# Side-chain swaps in an antibody against an Hpt domain protein

The target is an Hpt domain-containing protein from Sinomicrobium. The binder, an antibody Fv, sits against its C-terminal helix, the short tail beyond it and nearby helical surfaces.

Target sequence: MPYSLEKLEELSDGDRDFITSVVSVFVEETPADMKELEQAVQTGDFDAIYRHAHKIKPNVDLLGMEETTSLIRVLETKAKEHTDISGIKGMYAEVKEQIREVITELKTDFAL

Starting antibody: VH: QITLKESGPTLVKPTQTLTLTCTVSGFSLTRYPVHWIRQPPGKALEWLGVIGELDNTNYNAAFMSRLTITKDNSKNQVVLTMNNMDPVDTATYYCARHDRGSLAFDYWGQGTLVTVSS VL: DIQMTQSPSSLSASVGDRVTITCKASQDIDDELAWYQQKPGKAPKLLIYDASKRATGVPDRFSGSGYGTDFTFTISSLQPEDIATYFCQQVLSLPYTFGQGTKLEIK

Predicted complex (target, then binder):
């Protein structure tokens, strides 16, 4: 599965309404956060890249997206160091695709 | 072969409750959401609601006070219940599978015409 | 709710003609749009998803394009069996909503 509810289940003691609420917010808000990150990547604005990646990171981590979280951490580090815009673009493309896949799965699983 | 088939009464009196059953084959209700859609004669399709893989439901606000969707995964059945039927509810009722990749409805039942009349 | 405005409402064309139908969303839906064909007395059939991708078994003469709010569905060379009503649908967010349909007839 491209995501895991394990962390959410632990935090909520299996409260399905809480889990559904967190998932619903992720599906609703993360696309806009990704568009802001994309704009920052396109302009090479490292400070904006860092800020938007930092905002997205805890949300993907909470959904058990381990590969995506690892990519965002490296992308954050490069942005903080103001280095390797080409590498950042490549990692952003992977993150975008993985988040798109997870949102698709969450919509079907949670009827969103 | 993937199939969906709607079954239930074709004639209902005003104020009665409609119950329709969608029987599916060739896929698991634990892996695909099923939607209910209706089409009044000569009019556009209207989305009624969905039941997802995790038994979460979502209903069109215009109908949500009157709708319940349930399912039995072991029987391959999804059930629509619609209370307080009125002649304006006369329509062909469809169930459809929500494709996981496209988010579109890739397989539809043949539909069943439900007439609400005295 | 996202409203889908489809035009024209009806269309008459000859076999071999290029037919174009448009659909406009009331807000940005990226490429989250599907097109369906519905023949008289039958259920809708999925033709196009993600605005431009053909569903399995759909002939090449059917195509779609668009992104954001403005979408186009095209039949490159109309065939007699293409007599139907065509609908767009947004699939971005619930409630999913449909265009009013375009009734296509052969001259």
């Amino acid at each position: 599965m491209p995501y895991s509810l394990e962390k959410l289940e632990e935090l909520s003691d299996g409260d399905r309404d809480f889990i559904t609420s967190v998932v619903s917010v992720f599906v609703e808000e993360t696309p806009a956060d990704m568009k802001e990150l994309e704009q920052a990547v396109q302009t090479g604005d490292f400070d904006a890249i860092y800020r938007h990646a930092h905002k997205i990171k805890p949300n993907v981590d909470l959904l058990g997206m381990e590969e995506t979280t690892s990519l965002i951490r490296v992308l954050e580090t490069k942005a903080k160091e103001h280095t390797d815009i080409s590498g950042i673009k490549g990692m952003y493309a992977e993150v975008k695709e993985q988040i798109r896949e997870v949102i698709t799965e969450l919509k079907t699983d949670f009827a969103l | 072969q993937i199939t969906l088939k709607e079954s239930g009464p074709t004639l209902v009196k005003p104020t009665q409750t409609l119950t329709l059953t969608c029987t599916v084959s060739g896929f698991s209700l634990t892996r695909y959401p099923v939607h209910w859609i209706r089409q009044p004669p000569g009019k556009a399709l209207e989305w009624l609601g969905v039941i997802g893989e995790l038994d979460n439901t979502n209903y069109n606000a215009a109908f949500m006070s009157r709708l319940t969707i349930t399912k039995d995964n072991s029987k391959n059945q999804v059930v629509l219940t619609m209370n307080n039927m009125d002649p304006v509810d006369t329509a062909t009722y469809y169930c459809a599978r929500h494709d996981r990749g496209s988010l579109a409805f890739d397989y539809w039942g043949q539909g069943t015409l439900v007439t609400v009349s005295s | 709710d996202i409203q889908m405005t489809q035009s024209p409402s009806s269309l008459s064309a000859s076999v071999g003609d290029r037919v174009t139908i448009t659909c406009k969303a009331s807000q940005d839906i990226d490429d989250e749009l599907a097109w369906y064909q519905q023949k008289p007395g039958k259920a809708p059939k999925l033709l196009i998803y993600d605005a431009s991708k053909r569903a399995t078994g759909v002939p090449d003469r059917f195509s779609g394009s668009g992104y954001g709010t403005d979408f186009t569905f095209t039949i490159s060379s109309l065939q007699p069996e293409d007599i139907a009503t065509y609908f767009c649908q947004q699939v971005l967010s619930l409630p999913y909503t449909f265009g009013q349909g375009t009734k296509l007839e052969i001259k």

All structures and outcomes here are computed predictions that no measurement has verified. Numbering is sequential along each chain; residues marked heavy or light belong to the antibody.

At the start, heavy CDR-H2 lies along target T108 to A111 and reaches target R16 and T20, while CDR-H3 faces target T104 to D109. The light chain meets target K35, K107 and L112. Each mutant is compared with the reference, the best design so far.

## 1. Heavy P33E + G52N + R100T

Q: If heavy P33E + G52N + R100T is the only difference from the reference, does binding stay the same?

A: No, it is predicted to decrease. Heavy R100 forms salt bridges with target E105 and D109, which threonine cannot do, while heavy P33 and G52 lie beside target T108. The mutant has no reliable pose, and no single swap can be blamed.

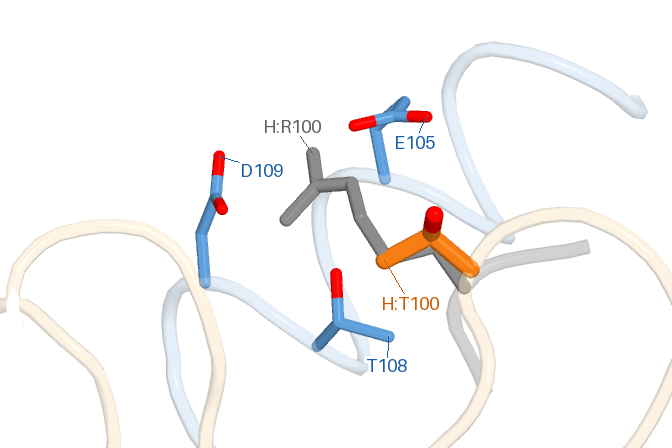
Heavy R100T laid onto the earlier pose, with the old side chain gray, the new one orange and target E105, T108 and D109 blue. These views use one predicted model apiece and draw its polar contacts as dashes; only those that persist from model to model count as bonds in the text.

## 2. Heavy L54I

Q: Is heavy L54I likely to hurt the interaction?

A: Yes, it is expected to hurt. Heavy L54 rests against target D109 and F110, and its backbone hydrogen-bonds to target R16 and D109. Isoleucine branches closer to the backbone and may disturb this arrangement, though its placement is uncertain.

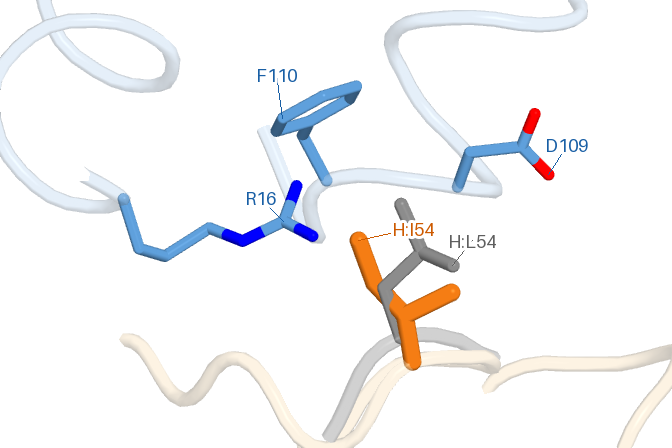
Heavy L54I beside target R16, D109 and F110.

## 3. Heavy G52R + E53T + R100K

Q: Could heavy G52R + E53T + R100K give a tighter hold?

A: No, the modelled hold is looser. The swaps add bulk where heavy G52 grazes the target, remove an acid near target D109 and shorten the base that pairs with target E105 and D109. Without a dependable pose, the cause stays open.

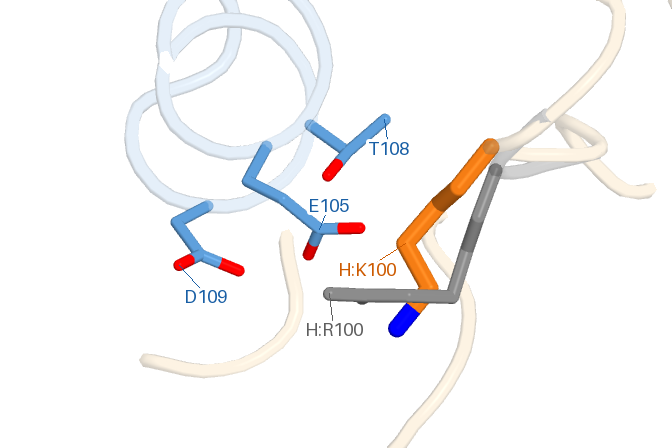
Heavy R100K laid onto the earlier pose, with target E105, T108 and D109.

## 4. Heavy N56H

Q: With heavy N56H alone, does binding remain the same?

A: No, predicted binding falls. Heavy N56 hydrogen-bonds to target R16 and T20 and leans on target F110. Histidine may present its polar atoms at unsuitable angles, but the complex is too uncertain to show this.

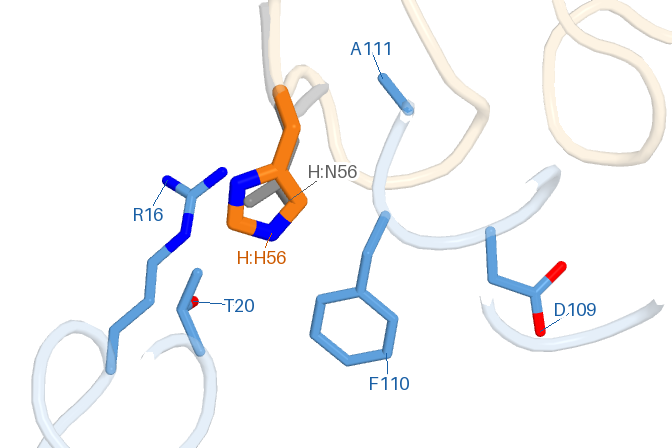
Heavy N56H near target R16, T20 and F110.

## 5. Heavy P33L + N58R

Q: Should we expect heavy P33L + N58R to harm the interaction?

A: Yes, the computed interaction weakens. Heavy P33 touches target T108, and heavy N58 hydrogen-bonds to the backbone of target A111. Larger side chains may crowd this stretch, although no trustworthy pose emerges.

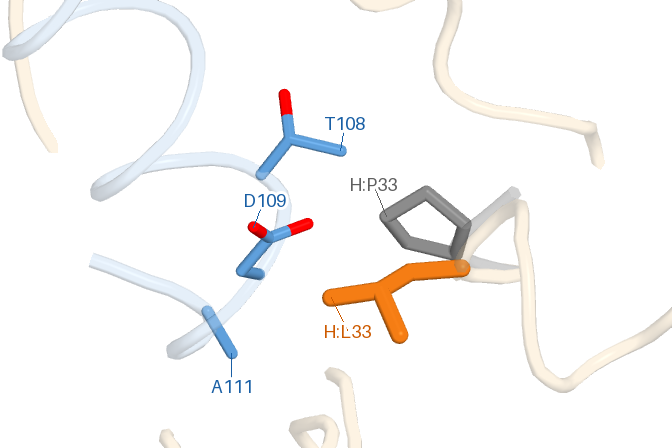
Heavy P33L with target T108, D109 and A111.

## 6. Heavy R100H + light L94I

Q: Might heavy R100H + light L94I tighten the grip?

A: No, a looser grip is predicted, with no settled pose. Histidine, shorter and mostly neutral, is unlikely to keep the salt bridges to target E105 and D109. The light swap also reshapes the side chain lying on target L112, so either could matter.

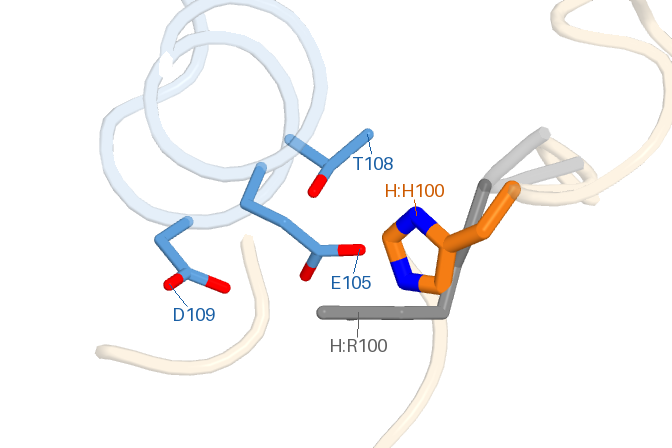
Heavy R100H overlaid on the earlier pose, near target E105, T108 and D109.

## 7. Heavy P33A

Q: If only heavy P33A changes, is binding unchanged?

A: No, predicted binding rises greatly, and this mutant becomes the reference. In CDR-H1, alanine merely brushes target T108 where proline presses against it, and heavy N58 now settles against target A111. A smaller residue may let the neighbouring loop seat better.

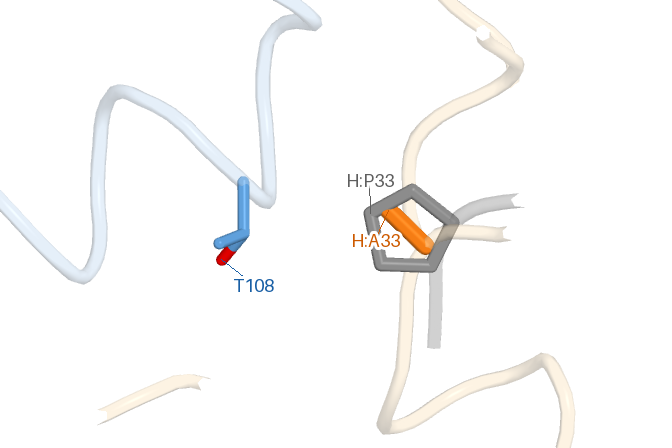
Heavy P33A beside target T108.

## 8. Heavy G52P + R100M

Q: Is heavy G52P + R100M likely to damage the interaction?

A: Yes, the predicted damage is large, and the antibody cannot be placed reliably. Methionine lacks the charge that pairs heavy R100 with target E105, and proline may distort CDR-H2 where glycine leaves it flexible. Their effects cannot be separated.

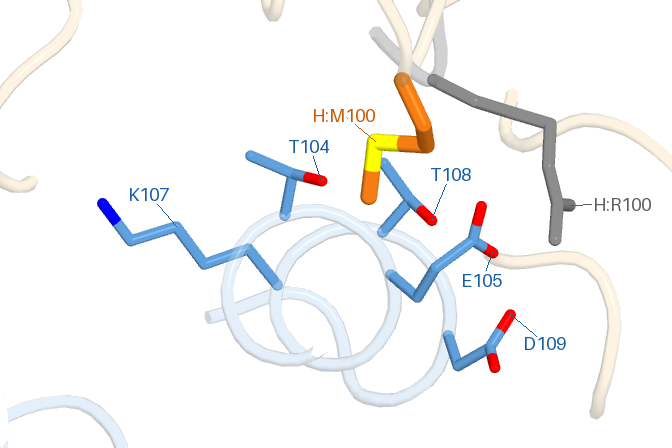
Heavy R100M laid onto the earlier pose, with target T104, E105, T108 and D109.

## 9. Heavy H98E

Q: Could heavy H98E strengthen the hold?

A: No, the computed hold weakens. In CDR-H3, the histidine ring lies against target T108, whereas glutamate offers it a hydrogen bond. That bond may not repay the lost packing and the cost of a partly buried charge.

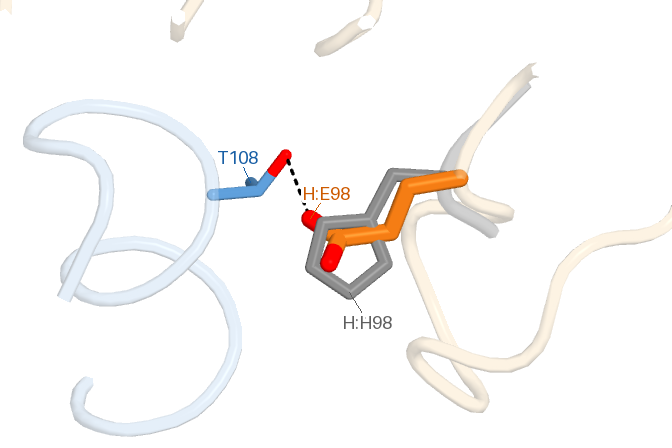
Heavy H98E next to target T108.

## 10. Heavy N56E + T57Y + L103Y

Q: Does binding stay level with heavy N56E + T57Y + L103Y?

A: No, predicted binding drops sharply, and the antibody adopts a different pose. Heavy position 56 leaves target R16, T20 and F110 for target T83 and the like-charged D84, with heavy Y57 nearby. Heavy position 103 trades target T104 and K107 for target K57, R73 and E76. The relocation suggests that the original site accommodates this combination poorly.

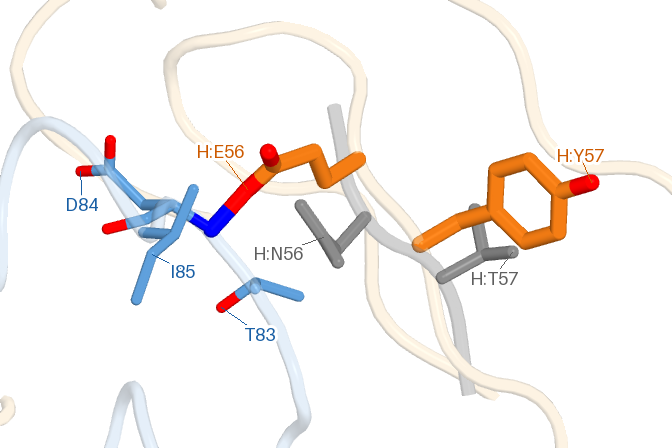
Heavy N56E + T57Y near target T83, D84 and I85, with the old binder laid onto the new pose.

## 11. Heavy E53S + N56Y

Q: Would you expect heavy E53S + N56Y to hurt?

A: No, it is predicted to help, and both swaps enter the reference. Serine removes a negative charge beside target D109, hydrogen-bonds to that residue and pairs backbone to backbone with target T108. Tyrosine keeps contact with target F110 but loses asparagine's bonds to target R16 and T20, and heavy L54 also releases target R16. Relief of repulsion may outweigh these losses, but neither swap is tested alone.

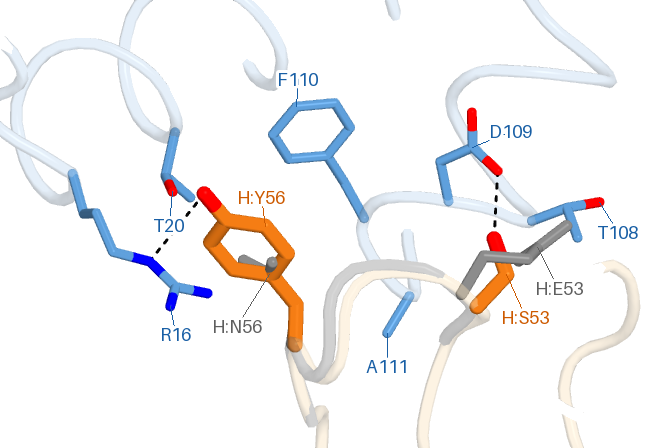
Heavy E53S + N56Y with target R16, T20, T108, D109 and F110.

## 12. Heavy S53T + L54F + H98E

Q: Can heavy S53T + L54F + H98E give a firmer hold?

A: Yes, the modelled hold is firmer, and all three swaps carry forward. Threonine preserves serine's bonds, while phenylalanine lies on target D109 and F110 and regains the backbone bond to target R16. Glutamate keeps the hydrogen bond that histidine now makes to target T108, without the packing.

Elsewhere, heavy Y56 gains a bond to target T20 and heavy R100 a salt bridge to target D109, while light E32 loses its bridge to target R100. Since heavy H98E alone is unfavorable in mutant 9, it may suit these new surroundings or simply be offset by its companions.

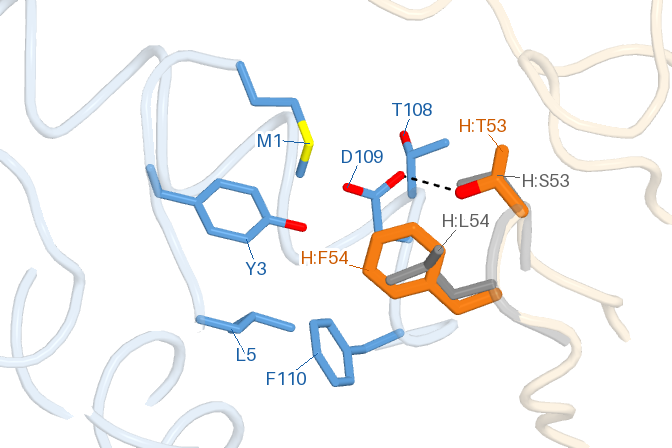
Heavy S53T + L54F among target Y3, L5, T108, D109 and F110.

## 13. Heavy N58M

Q: If heavy N58M is the sole difference, does binding hold steady?

A: No, it is expected to decrease. Asparagine sits against target A111 and hydrogen-bonds to its backbone; methionine hardly reaches it, and heavy V50 loses its packing there too. The tail seems to prefer a short polar partner at this position.

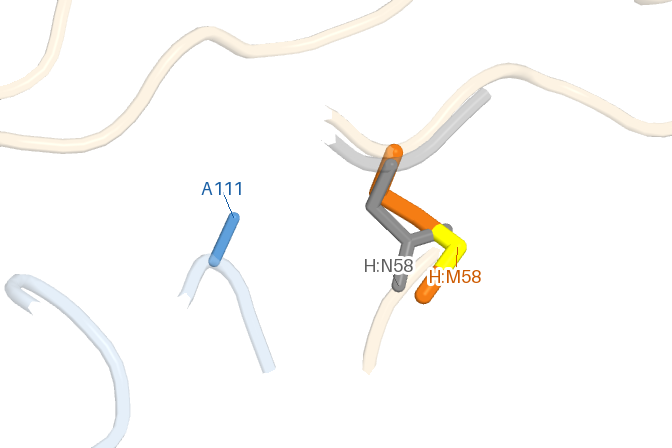
Heavy N58M beside target A111.

## 14. Light D31G

Q: Is light D31G likely to weaken the interaction?

A: No, the predicted interaction is about the same, and the reference stands. Glycine gives up a CDR-L1 salt bridge to target R100, and heavy L103 slips off target K107. Light E32 takes up a bridge to target R100, which may compensate.

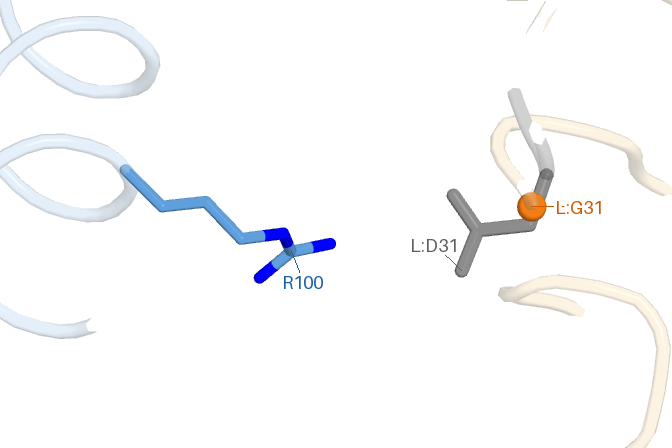
Light D31G near target R100.

## 15. Heavy G101N

Q: Could heavy G101N secure a tighter grip?

A: No, the computed grip stays similar, so the swap is not kept. Glycine only skims target T104, whereas asparagine hydrogen-bonds to target R100. However, the salt bridges from heavy R100 to target D109 and from light D31 to target R100 disappear, plausibly cancelling the gain.

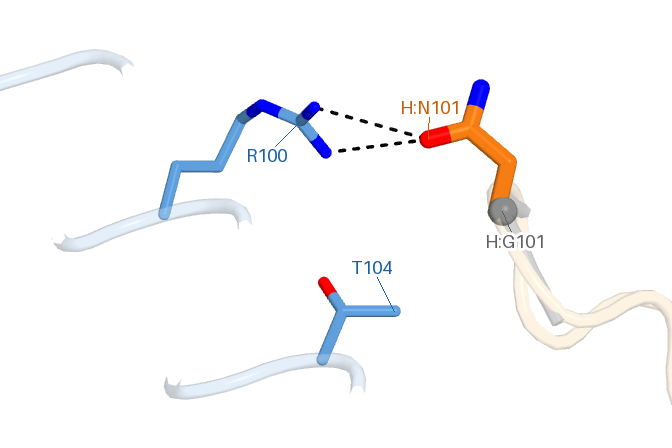
Heavy G101N with target R100 and T104.

## 16. Heavy T57V + L103E

Q: Does heavy T57V + L103E leave binding as it is?

A: No, predicted binding falls steeply. Heavy position 57 grazes target A111 either way, while heavy position 103 exchanges packing against target T104 and K107 for a salt bridge to that lysine. A nonpolar surface may be worth more here than a charge pair, though the valine could contribute.

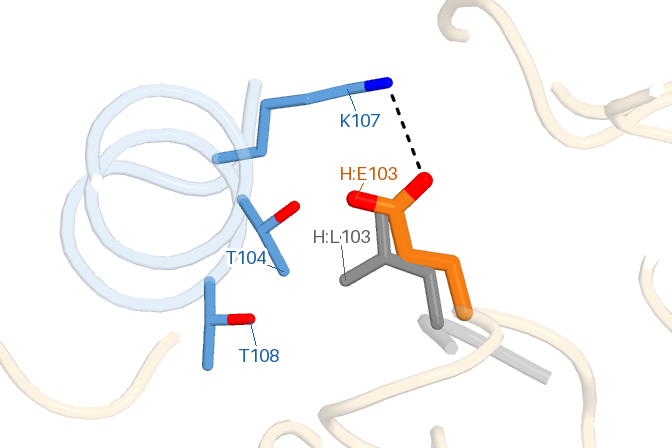
Heavy L103E beside target T104, K107 and T108.

## 17. Heavy Y56V + light V91Q

Q: Is heavy Y56V + light V91Q likely to impair the interaction?

A: Yes, the modelled interaction suffers. Valine touches target F110 and A111 but cannot replace tyrosine's hydrogen bonds to target R16 and T20. Light position 91 remains at the fringe of target K107, making the heavy swap the likelier, though unproven, cause.

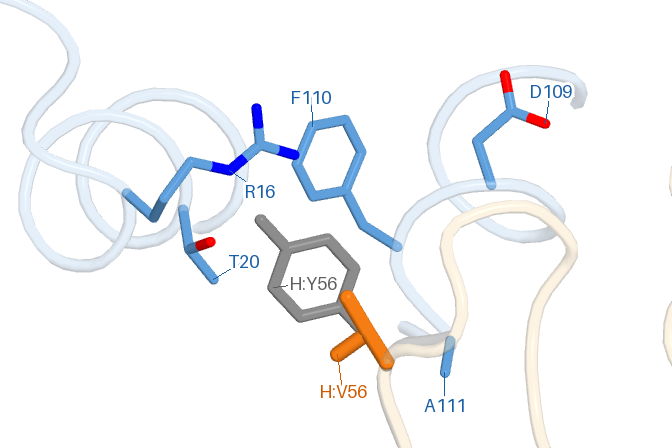
Heavy Y56V with target R16, T20, F110 and A111.

## 18. Heavy T57Y + R100K

Q: Might heavy T57Y + R100K hold the target more tightly?

A: No, a looser hold is predicted. Lysine stays positive yet loses arginine's salt bridges to target E105 and D109 and its packing against target T108. Heavy position 57 still scarcely meets target A111. Arginine's reach and broad charged tip probably matter, although the swap is not isolated.

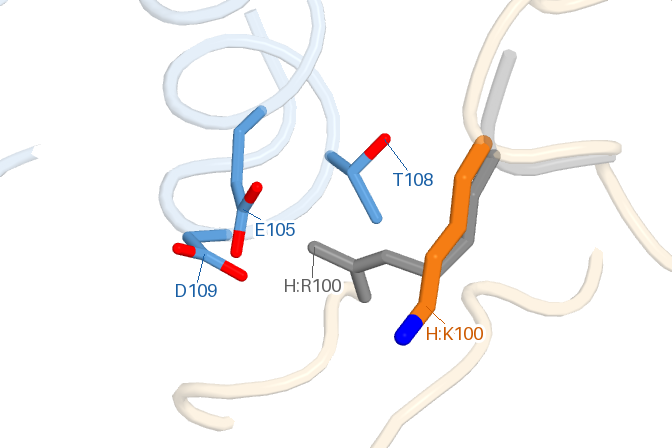
Heavy R100K near target E105, T108 and D109.

## The resulting design and its interface

The best design overall is mutant 12, carrying heavy P33A + E53T + L54F + N56Y + H98E. It is predicted to bind far better than the start, with a confidently modelled interface.

Its sequence: VH: QITLKESGPTLVKPTQTLTLTCTVSGFSLTRYAVHWIRQPPGKALEWLGVIGTFDYTNYNAAFMSRLTITKDNSKNQVVLTMNNMDPVDTATYYCAREDRGSLAFDYWGQGTLVTVSS VL: DIQMTQSPSSLSASVGDRVTITCKASQDIDDELAWYQQKPGKAPKLLIYDASKRATGVPDRFSGSGYGTDFTFTISSLQPEDIATYFCQQVLSLPYTFGQGTKLEIK

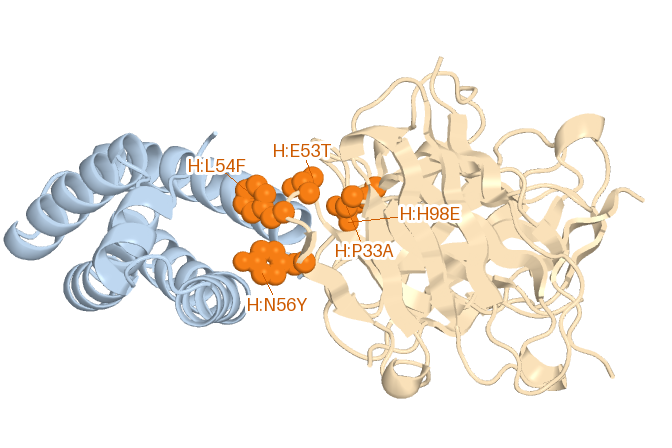
The whole final complex, with the target pale blue, the binder pale orange and side chains that differ from the start as orange spheres.

The predictions favor a CDR-H2 fitted closely to the end of the target's helix. That means a small, neutral hydrogen-bonding residue at heavy 53 beside target D109, phenylalanine at heavy 54 against target F110, and tyrosine at heavy 56 reaching target R16 and T20, all supported only in combination. Single swaps support asparagine at heavy 58 for the backbone of target A111 and, most strongly, a small alanine at heavy 33.

In CDR-H3, they favor arginine at heavy 100 facing target E105 and D109, and nonpolar leucine at heavy 103 against target T104 and K107. Glutamate at heavy 98 shows no benefit of its own. The light chain supplies acids for target K35 and R100, of which light D31 appears dispensable, and a leucine at light 94 for target L112.

The predictions disfavor isoleucine at heavy 54, histidine at heavy 56 and methionine at heavy 58. Every combination that replaces heavy G52, R100 or L103 also fares worse, and trading close packing for a new polar contact looks like a risk at this site.